Mutating an antibody Fv against a regulator of ribonuclease activity B domain

The target is a regulator of ribonuclease activity B domain-containing protein from Gammaproteobacteria.

Target sequence: MLGAKSMKSNNYERNVKVLEALQDAGSNVDKEHNIEHHFYCVSEESYQKLLELGRSAGYKIMFEGSADYGDGKMWQLDLVKSVKPSIDVLEAQTLELEAFAEKTESDYDGWGTEVEV

Starting Fv, numbered sequentially along each chain: VH: EVQLQESGPSLVKPSQTLSLTCSVTGDSISSQRWSWIRKFPGNKLEYMGYIYKDIPLPYHPSLKSRISITRDTSKNQYYLQLNSVTTEDTATYYCASIRDAVWGAGTTVTVSS VL: DIVLTQSPATLSVTPGDSVSLSCRASQSVRHGFHWYQQKSHESPRLLIKYISLRASGIPSRFSGSGSGTDFTLSINSVETEDFGMYFCQQSKNGVSTFGGGTKLEIK

Folding the sequences together gives this model.
């Protein structure tokens, strides 16, 4: 049986540091956390495609808002899933979401959460 | 309209801890990501880090052992703490919203013995 | 770290001239590329966000363009209020860096 390849996301070092910061803040990582993954899109088409992919992959959608600029509009949104945060879980999510950003010409910008005690 | 204002000491001695406050009005500090940026003499800008909810991310690599960003939602404020300062930390410090790209007026901090 | 190199360091022009300010990234960046203006005794002001989207209240004489590693801020018919410092910024993978700035000054 061929072993699965271990791939690191483009945000691997960020995920390690975020997880350390979460633990240092006193969070119990054995509890589920709502992991809020941040995106932005510079077209409505990119935004709608990202919503579709996110829902299909079981993420909940949180719409942070949109801002008008002189010649266009920008959308910001979160894709949210409840998981027990570990480096393996966060890397799996981040690899998936980086691929979504690539497919939709959107930008993935990391994640955040609230402390769970 | 979002407004940000920095406050804190203008003079800090080497090896001490620099502590700054950003007061936010016009938006909840829970609503977006909030950053600290500094401008050195000679006009060089350096991103320091941001905070979202309770989690500060990411810190500039040169600062990661010395920096702490925290918040107090009841006061609608967030904070910068920079430990073990040297004269190279002399700069104007800005707080800024990431979503809106609105900056505070800045506060100049001199590190001098 | 992604290094942003702005050129020229100083650009001396007469009001009415049209100019282009360059920012080159040490590696390819995505849409998170922005331009700021900073005048003396003021905080930085967002001009252009996401490469080409002009911020609210910014005159149409400012425009941004580029992709990959090469980005340009264009000012068509410079006005006296435009003199000051200009900075580029990128935020690929959440770690932000700024260019060294271009000073736009009167000839």
């Amino acid at each position: 049986m061929l072993g699965a390849k271990s791939m690191k996301s483009n945000n691997y070092e960020r995920n390690v540091k975020v997880l350390e910061a979460l633990q240092d803040a006193g969070s119990n990582v054995d509890k589920e956390h709502n992991i809020e993954h941040h995106f932005y899109c510079v077209s409505e088409e990119s935004y709608q495609k990202l919503l579709e992919l996110g829902r299909s992959a079981g993420y909940k959608i949180m719409f942070e808002g949109s801002a008008d600029y002189g010649d266009g509009k920008m959308w910001q949104l979160d894709l949210v899933k409840s998981v027990k945060p570990s480096i393996d879980v966060l890397e799996a999510q981040t690899l998936e979401l980086e691929a979504f950003a690539e497919k939709t010409e959107s930008d993935y910008d990391g994640w955040g959460t609230e402390v769970e005690v | 309209e979002v407004q940000l204002q920095e406050s804190g000491p203008s003079l800090v001695k080497p090896s001490q801890t620099l502590s700054l406050t950003c007061s936010v009005t016009g938006d909840s500090i829970s609503s977006q990501r909030w950053s600290w940026i500094r401008k050195f003499p000679g006009n060089k800008l350096e991103y320091m880090g941001y905070i979202y909810k309770d989690i500060p991310l990411p810190y500039h690599p040169s600062l990661k052992s010395r920096i702490s960003i925290t918040r107090d939602t009841s006061k609608n404020q967030y904070y910068l703490q920079l430990n073990s300062v040297t004269t190279e930390d002399t700069a104007t410090y800005y707080c800024a919203s990431i979503r809106d790209a609105v900056w505070g007026a800045g506060t100049t901090v001199t590190v001098s013995s | 770290d992604i290094v942003l190199t702005q050129s020229p360091a100083t650009l001396s022009v007469t009001p009415g001239d049209s100019v282009s300010l360059s920012c080159r990234a040490s590696q390819s960046v995505r849409h998170g590329f922005h331009w700021y203006q900073q005048k003396s005794h003021e905080s930085p002001r967002l001009l252009i966000k996401y490469i080409s989207l002009r911020a609210s209240g910014i005159p149409s004489r400012f425009s941004g363009s580029g992709s990959g590693t090469d980005f340009t801020l264009s000012i068509n018919s410079v006005e006296t209020e435009d003199f000051g410092m200009y900075f580029c910024q990128q935020s690929k993978n959440g770690v932000s860096t700024f260019g060294g700035g271009t000073k736009l000054e009167i000839k």

All structures and binding effects are predicted and scored by a computer model, not measured.

The first mutant combines VH R33V with VL G32E. VH Arg33 lies against target His38, forms a salt bridge and a backbone hydrogen bond with target Asp109, and sits near the like-charged target Arg14. VL Gly32 only grazes target Asp107. The pair is predicted to weaken binding greatly, and the starting Fv remains the current lead. No reliable complex emerges, so neither mutation can be singled out.

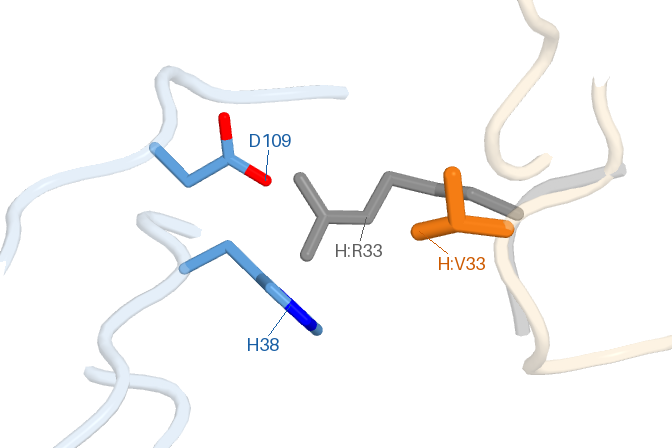
VH R33V near target His38 and Asp109, with the old side chain gray, the new one orange and target residues blue. Throughout, dashed lines are the polar contacts of just the one model drawn; the discussion ignores those that don't recur across predictions.

Next come VL L53F and R54Y, in CDR-L2. VL Leu53 rests on target Tyr69, while VL Arg54 makes a backbone hydrogen bond with target Gly70 and a salt bridge with Asp71. This mutant is inferior by the score. VL Phe53 spreads over target Val42, Tyr69, Gly72 and Met74, but VL Tyr54 merely leans on target Gly70. The added packing may not repay the lost polar bonds.

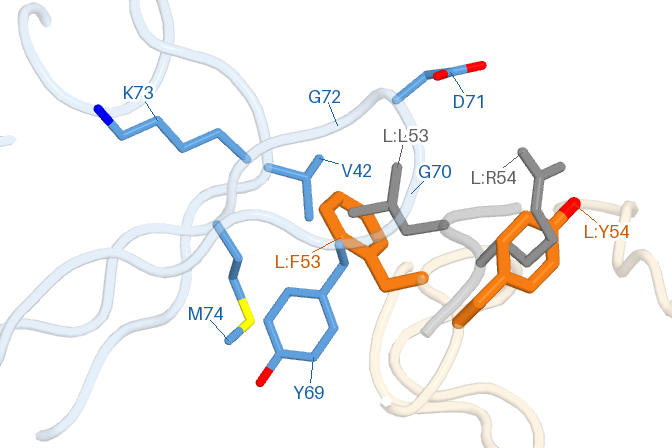
VL L53F and R54Y with target Val42 and Tyr69 through Met74.

VL H31S replaces a CDR-L1 histidine that touches target Val42, Glu105 and Asp107, hydrogen-bonding to the last through both backbone and side chain. Predicted binding weakens. Serine still bonds to target Asp107 but loses the packing and the backbone bond, suggesting that a small polar group is not enough here.

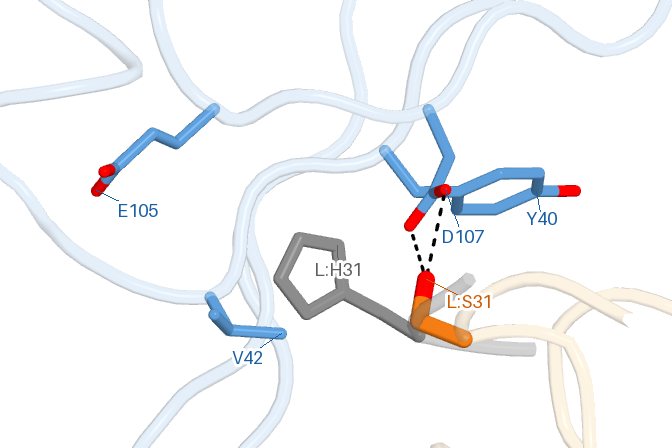
VL H31S with target Tyr40, Val42, Glu105 and Asp107.

VH I55V trims a CDR-H2 side chain that contacts target Leu22. The score hardly moves, and isoleucine stays. Valine keeps that contact and also reaches target Thr113, so either branched hydrophobic residue seems to fit.

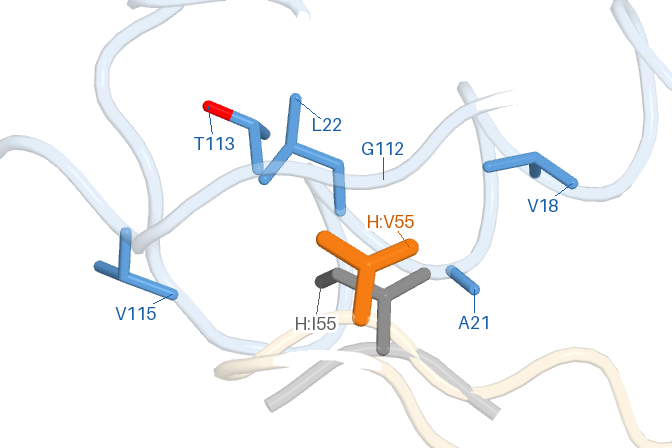
VH I55V near target Ala21, Leu22 and Thr113.

In the same loop, VH Y52L removes a tyrosine that hydrogen-bonds to target Glu36 and nestles against Glu36, His38 and Gly112. The mutant is far inferior by the score. Leucine still touches target His38 and Gly112 but cannot make the hydrogen bond. Elsewhere, VH Arg33 leaves target His38, and VL Arg30 loses its bonds to target Ser106 and Asp107. The ring and its hydroxyl probably help seat the whole Fv.

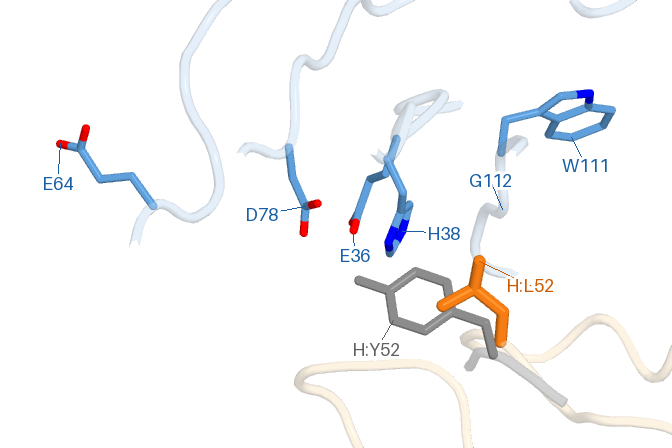
VH Y52L near target Glu36, His38 and Gly112.

VH L57V shortens a CDR-H2 residue lying on the target helix at Lys17 and Val18. Predicted binding is essentially unchanged, and the current lead stands. Valine retains only target Val18, so the packing against Lys17 appears dispensable.

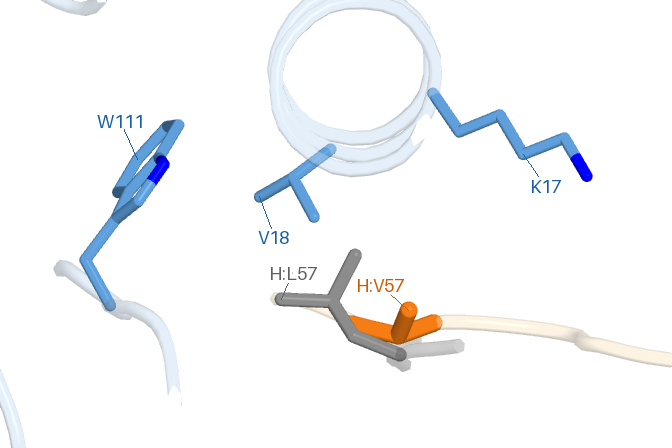
VH L57V with target Lys17, Val18 and Trp111.

VL L53S puts a small polar residue in place of the leucine resting on target Tyr69. This is predicted to weaken binding. Serine scarcely reaches the ring, which probably benefits from a larger nonpolar neighbor.

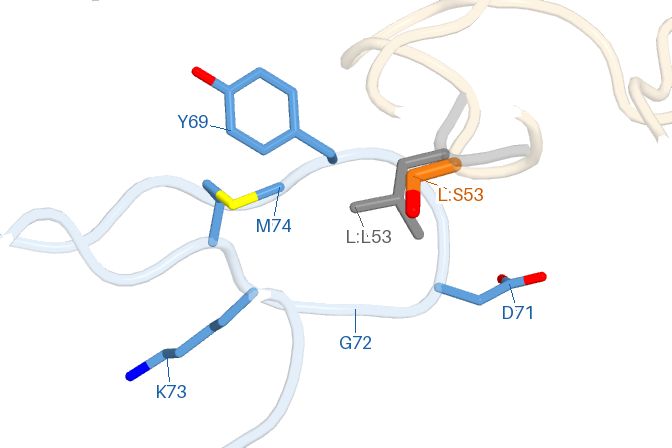
VL L53S near target Tyr69, Gly72 and Met74.

VH L57V returns alongside VL V95E. VH Leu57 touches target Lys17 and Val18, whereas VL Val95, in CDR-L3, has no lasting target contact. The combination is superior by the score and becomes the current lead. VL Glu95 forms a salt bridge with target Arg14, and VH Val57 keeps target Val18. VL Asn93 gains contacts with target Asn11 and Arg14, as does VH Ile55 with target Ala21. Because VH L57V alone is neutral, the gain likely comes from placing an acid beside this positive patch.

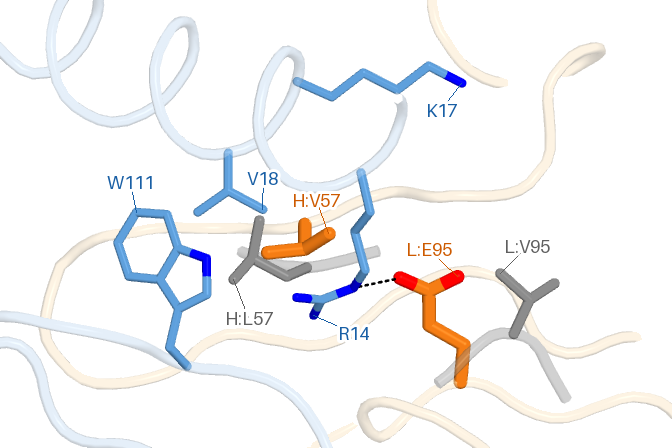
VH L57V and VL V95E with target Arg14, Lys17, Val18 and Trp111.

VL E95R reverses the charge of the residue now paired with target Arg14. Predicted binding weakens, so glutamate stays. The new arginine finds no stable partner, and VH Tyr50 loses its hydrogen bond to target Arg14. With glutamate favored over both valine and arginine, charge complementarity is the likely explanation.

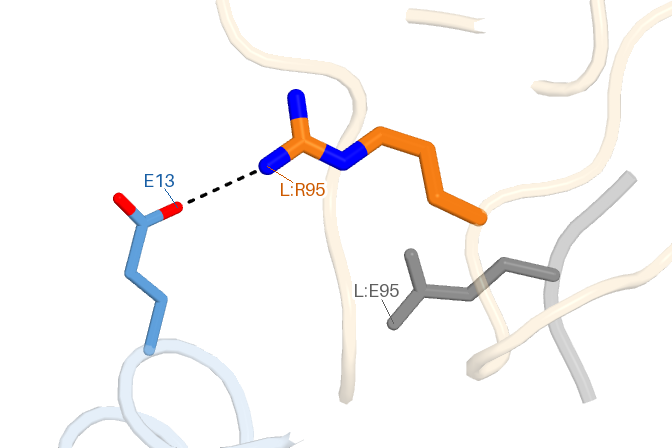
VL E95R near target Glu13, with the old binder overlaid on the new pose.

Another mutant joins VH R33G and VL Y50L. In the current lead, VH Arg33 engages target His38, Tyr40 and Asp109, and VL Tyr50 lies against target Tyr40 and Met74. By the score, the result is far inferior. VH Gly33 makes no lasting contact, and VL Glu95 loses its salt bridge, while VL Leu50 covers target Tyr40, Val42 and Met74. The contacts cast suspicion on the glycine, though this pair cannot separate the effects.

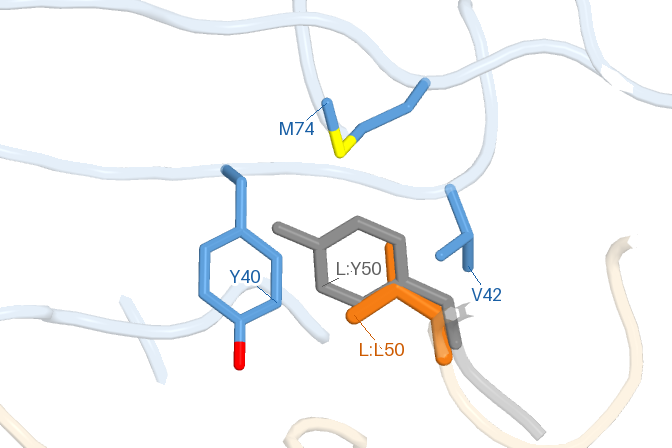
VL Y50L with target Tyr40, Val42 and Met74.

VH D54I is paired with VL N93A. VH Asp54 only brushes target Ala25 and Val115, whereas VL Asn93 hydrogen-bonds to target Asn11 and Gly110 through its side chain and to Arg14 and Asp109 through its backbone. The pair is predicted to weaken binding. VH Ile54 meets target Val115, but VL Ala93 keeps only packing with target Arg14 and the backbone bond to Asp109. Losing the amide's bonds may outweigh the new hydrophobic contact.

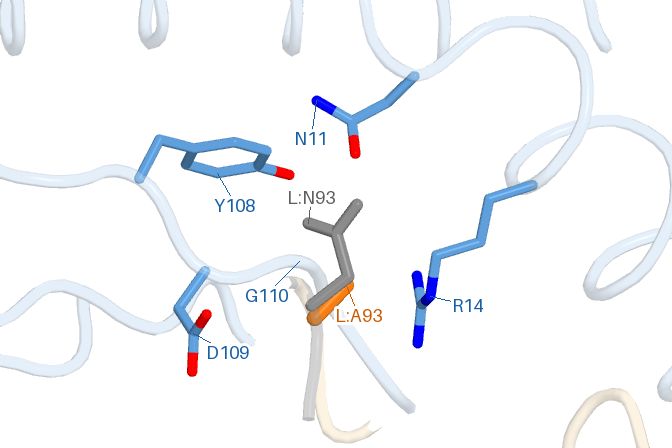
VL N93A near target Asn11, Arg14, Asp109 and Gly110.

VH V57Q and VL H31R change the valine on target Val18 and the histidine that touches target Val42 and bonds to Asp107. This mutant is inferior to the current lead by the score. Yet VH Gln57 gains hydrogen bonds to target Arg14 and Trp111, and VL Arg31 pairs with target Asp107 and bonds to the backbone of Glu105 and Ser106. Losses may offset these gains: VL Arg31 misses target Val42, and VL Asn93 releases target Asn11.

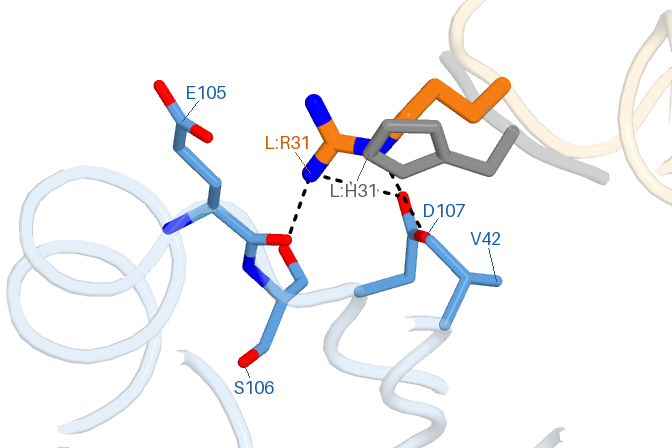
VL H31R with target Val42, Glu105, Ser106 and Asp107.

VH Y50F deletes a CDR-H2 hydroxyl that hydrogen-bonds to target Arg14. Predicted binding is about the same, and tyrosine is retained. Phenylalanine has no persistent target contact, so the bond seems to add little, perhaps because VL Glu95 already engages that arginine.

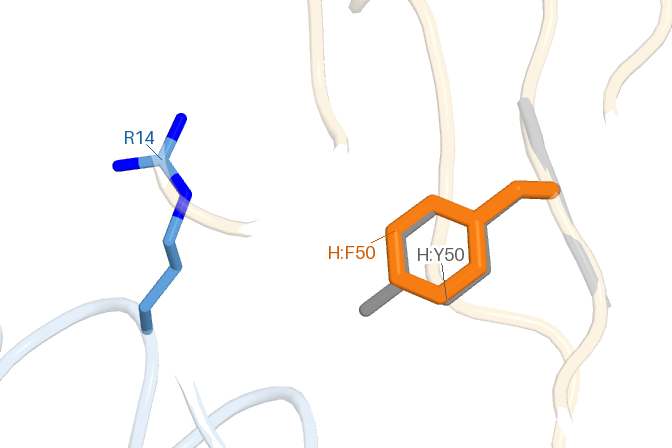
VH Y50F with target Arg14.

VH K53H exchanges a CDR-H2 lysine that forms salt bridges with target Glu36 and Glu114. The mutation is predicted to strengthen binding and joins the current lead. Histidine hydrogen-bonds to target Glu36 and fits against Thr113 and Glu114, while VH Ile55 gains target Val115. A compact ring may suit this spot better than a flexible charged chain, which is costly to immobilize and strip of water.

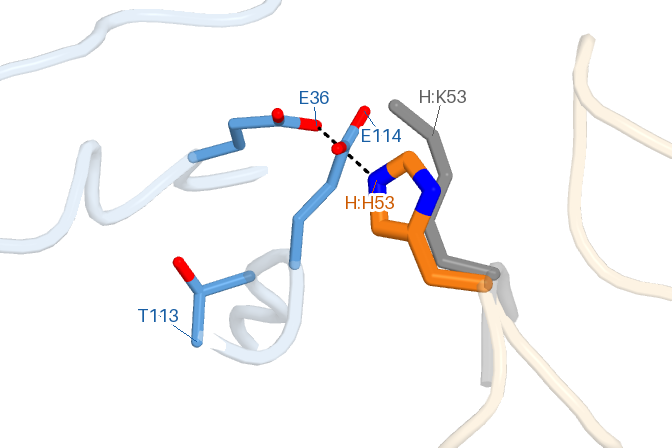
VH K53H with target Glu36, Thr113 and Glu114.

VH R33G now appears alone, removing the CDR-H1 side chain that touches target His38 and pairs with Asp109. Predicted binding weakens sharply, and the mutant is dropped. The model cannot place the Fv reliably, leaving open whether the cause is the missing side chain or glycine's flexible backbone.

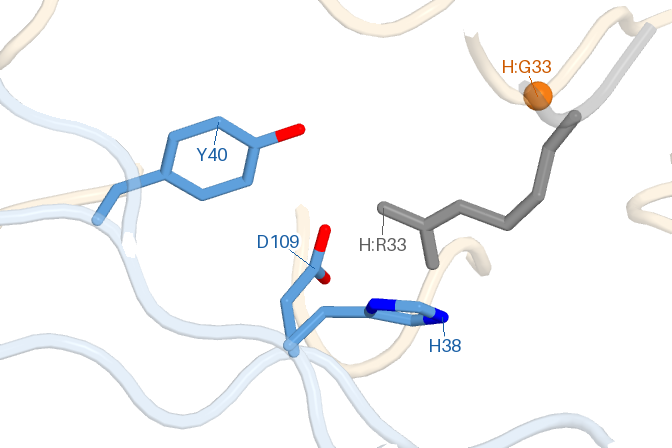
VH R33G with target His38, Tyr40 and Asp109.

VL Y50D substitutes an acid for the CDR-L2 ring covering target Tyr40, Val42 and Met74. The score is comparable, and the current lead is kept. Aspartate touches only target Met74, and VL Gly94 loses its backbone bond to target Asp109. The contacts do not explain this tolerance.

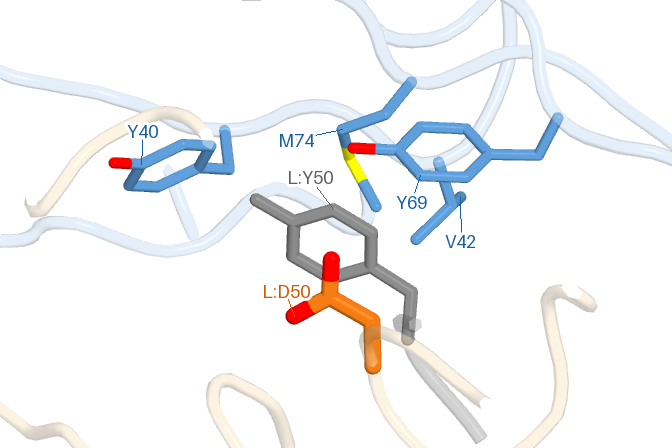
VL Y50D with target Tyr40, Val42, Tyr69 and Met74.

VH R33A cuts the arginine engaging target His38 and Asp109 back to a methyl group. Predicted binding changes little, and arginine stays. Alanine makes no lasting target contact, although VH Tyr50 now leans on target Arg14. The salt bridge therefore seems dispensable in this lead, and glycine's penalty more plausibly reflects a loosened loop.

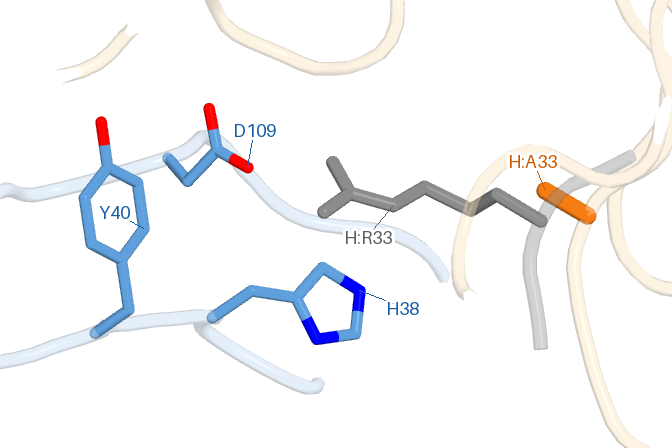
VH R33A with target His38, Tyr40 and Asp109.

VH P56A replaces a CDR-H2 proline that just skims target Ala21. The mutant is superior by the score and becomes the current lead. Alanine touches that residue just as lightly, and VH Ile55 loses contact with target Thr113, so the contacts do not account for the gain. Releasing proline's backbone constraint may let the loop settle better.

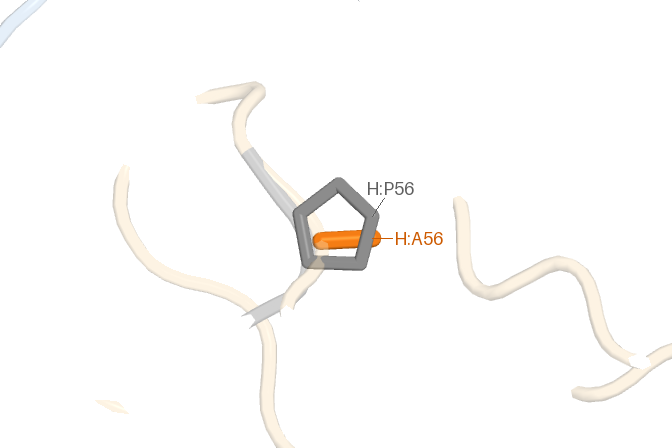
VH P56A, with no target residue close enough to draw.

This last lead is the best design overall. It carries VH K53H, P56A and L57V with VL V95E, has a confidently modelled interface, and is far superior to the starting Fv by the score.

Final Fv: VH: EVQLQESGPSLVKPSQTLSLTCSVTGDSISSQRWSWIRKFPGNKLEYMGYIYHDIAVPYHPSLKSRISITRDTSKNQYYLQLNSVTTEDTATYYCASIRDAVWGAGTTVTVSS VL: DIVLTQSPATLSVTPGDSVSLSCRASQSVRHGFHWYQQKSHESPRLLIKYISLRASGIPSRFSGSGSGTDFTLSINSVETEDFGMYFCQQSKNGESTFGGGTKLEIK

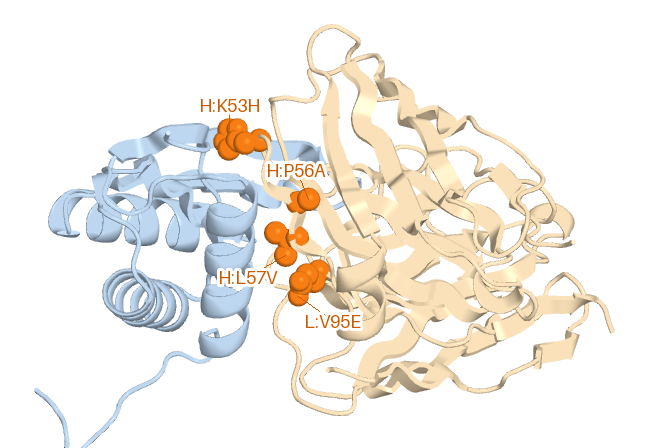
The final complex, with the target pale blue, the binder pale orange and the mutated side chains as orange spheres.

Against this target, the predictions favor an acid at VL 95, which in the final model pairs with target Arg14 and Lys17. Facing target Glu36, they favor tyrosine at VH 52 and histidine at VH 53, rings that both pack and hydrogen-bond. Further along that loop, alanine is preferred to proline at VH 56, and branched hydrophobic residues suit VH 55 and 57 against the target helix. Histidine at VL 31 serves target Asp107, and leucine at VL 53 covers target Tyr69. VL Arg54 and VL Asn93 also look worth keeping, though that evidence comes only from paired mutations.

The predictions disfavor a positive charge at VL 95, leucine at VH 52, serine at VL 31 or 53, and glycine at VH 33. Some conspicuous contacts seem optional, since alanine at VH 33, phenylalanine at VH 50 and aspartate at VL 50 each leave predicted binding about the same.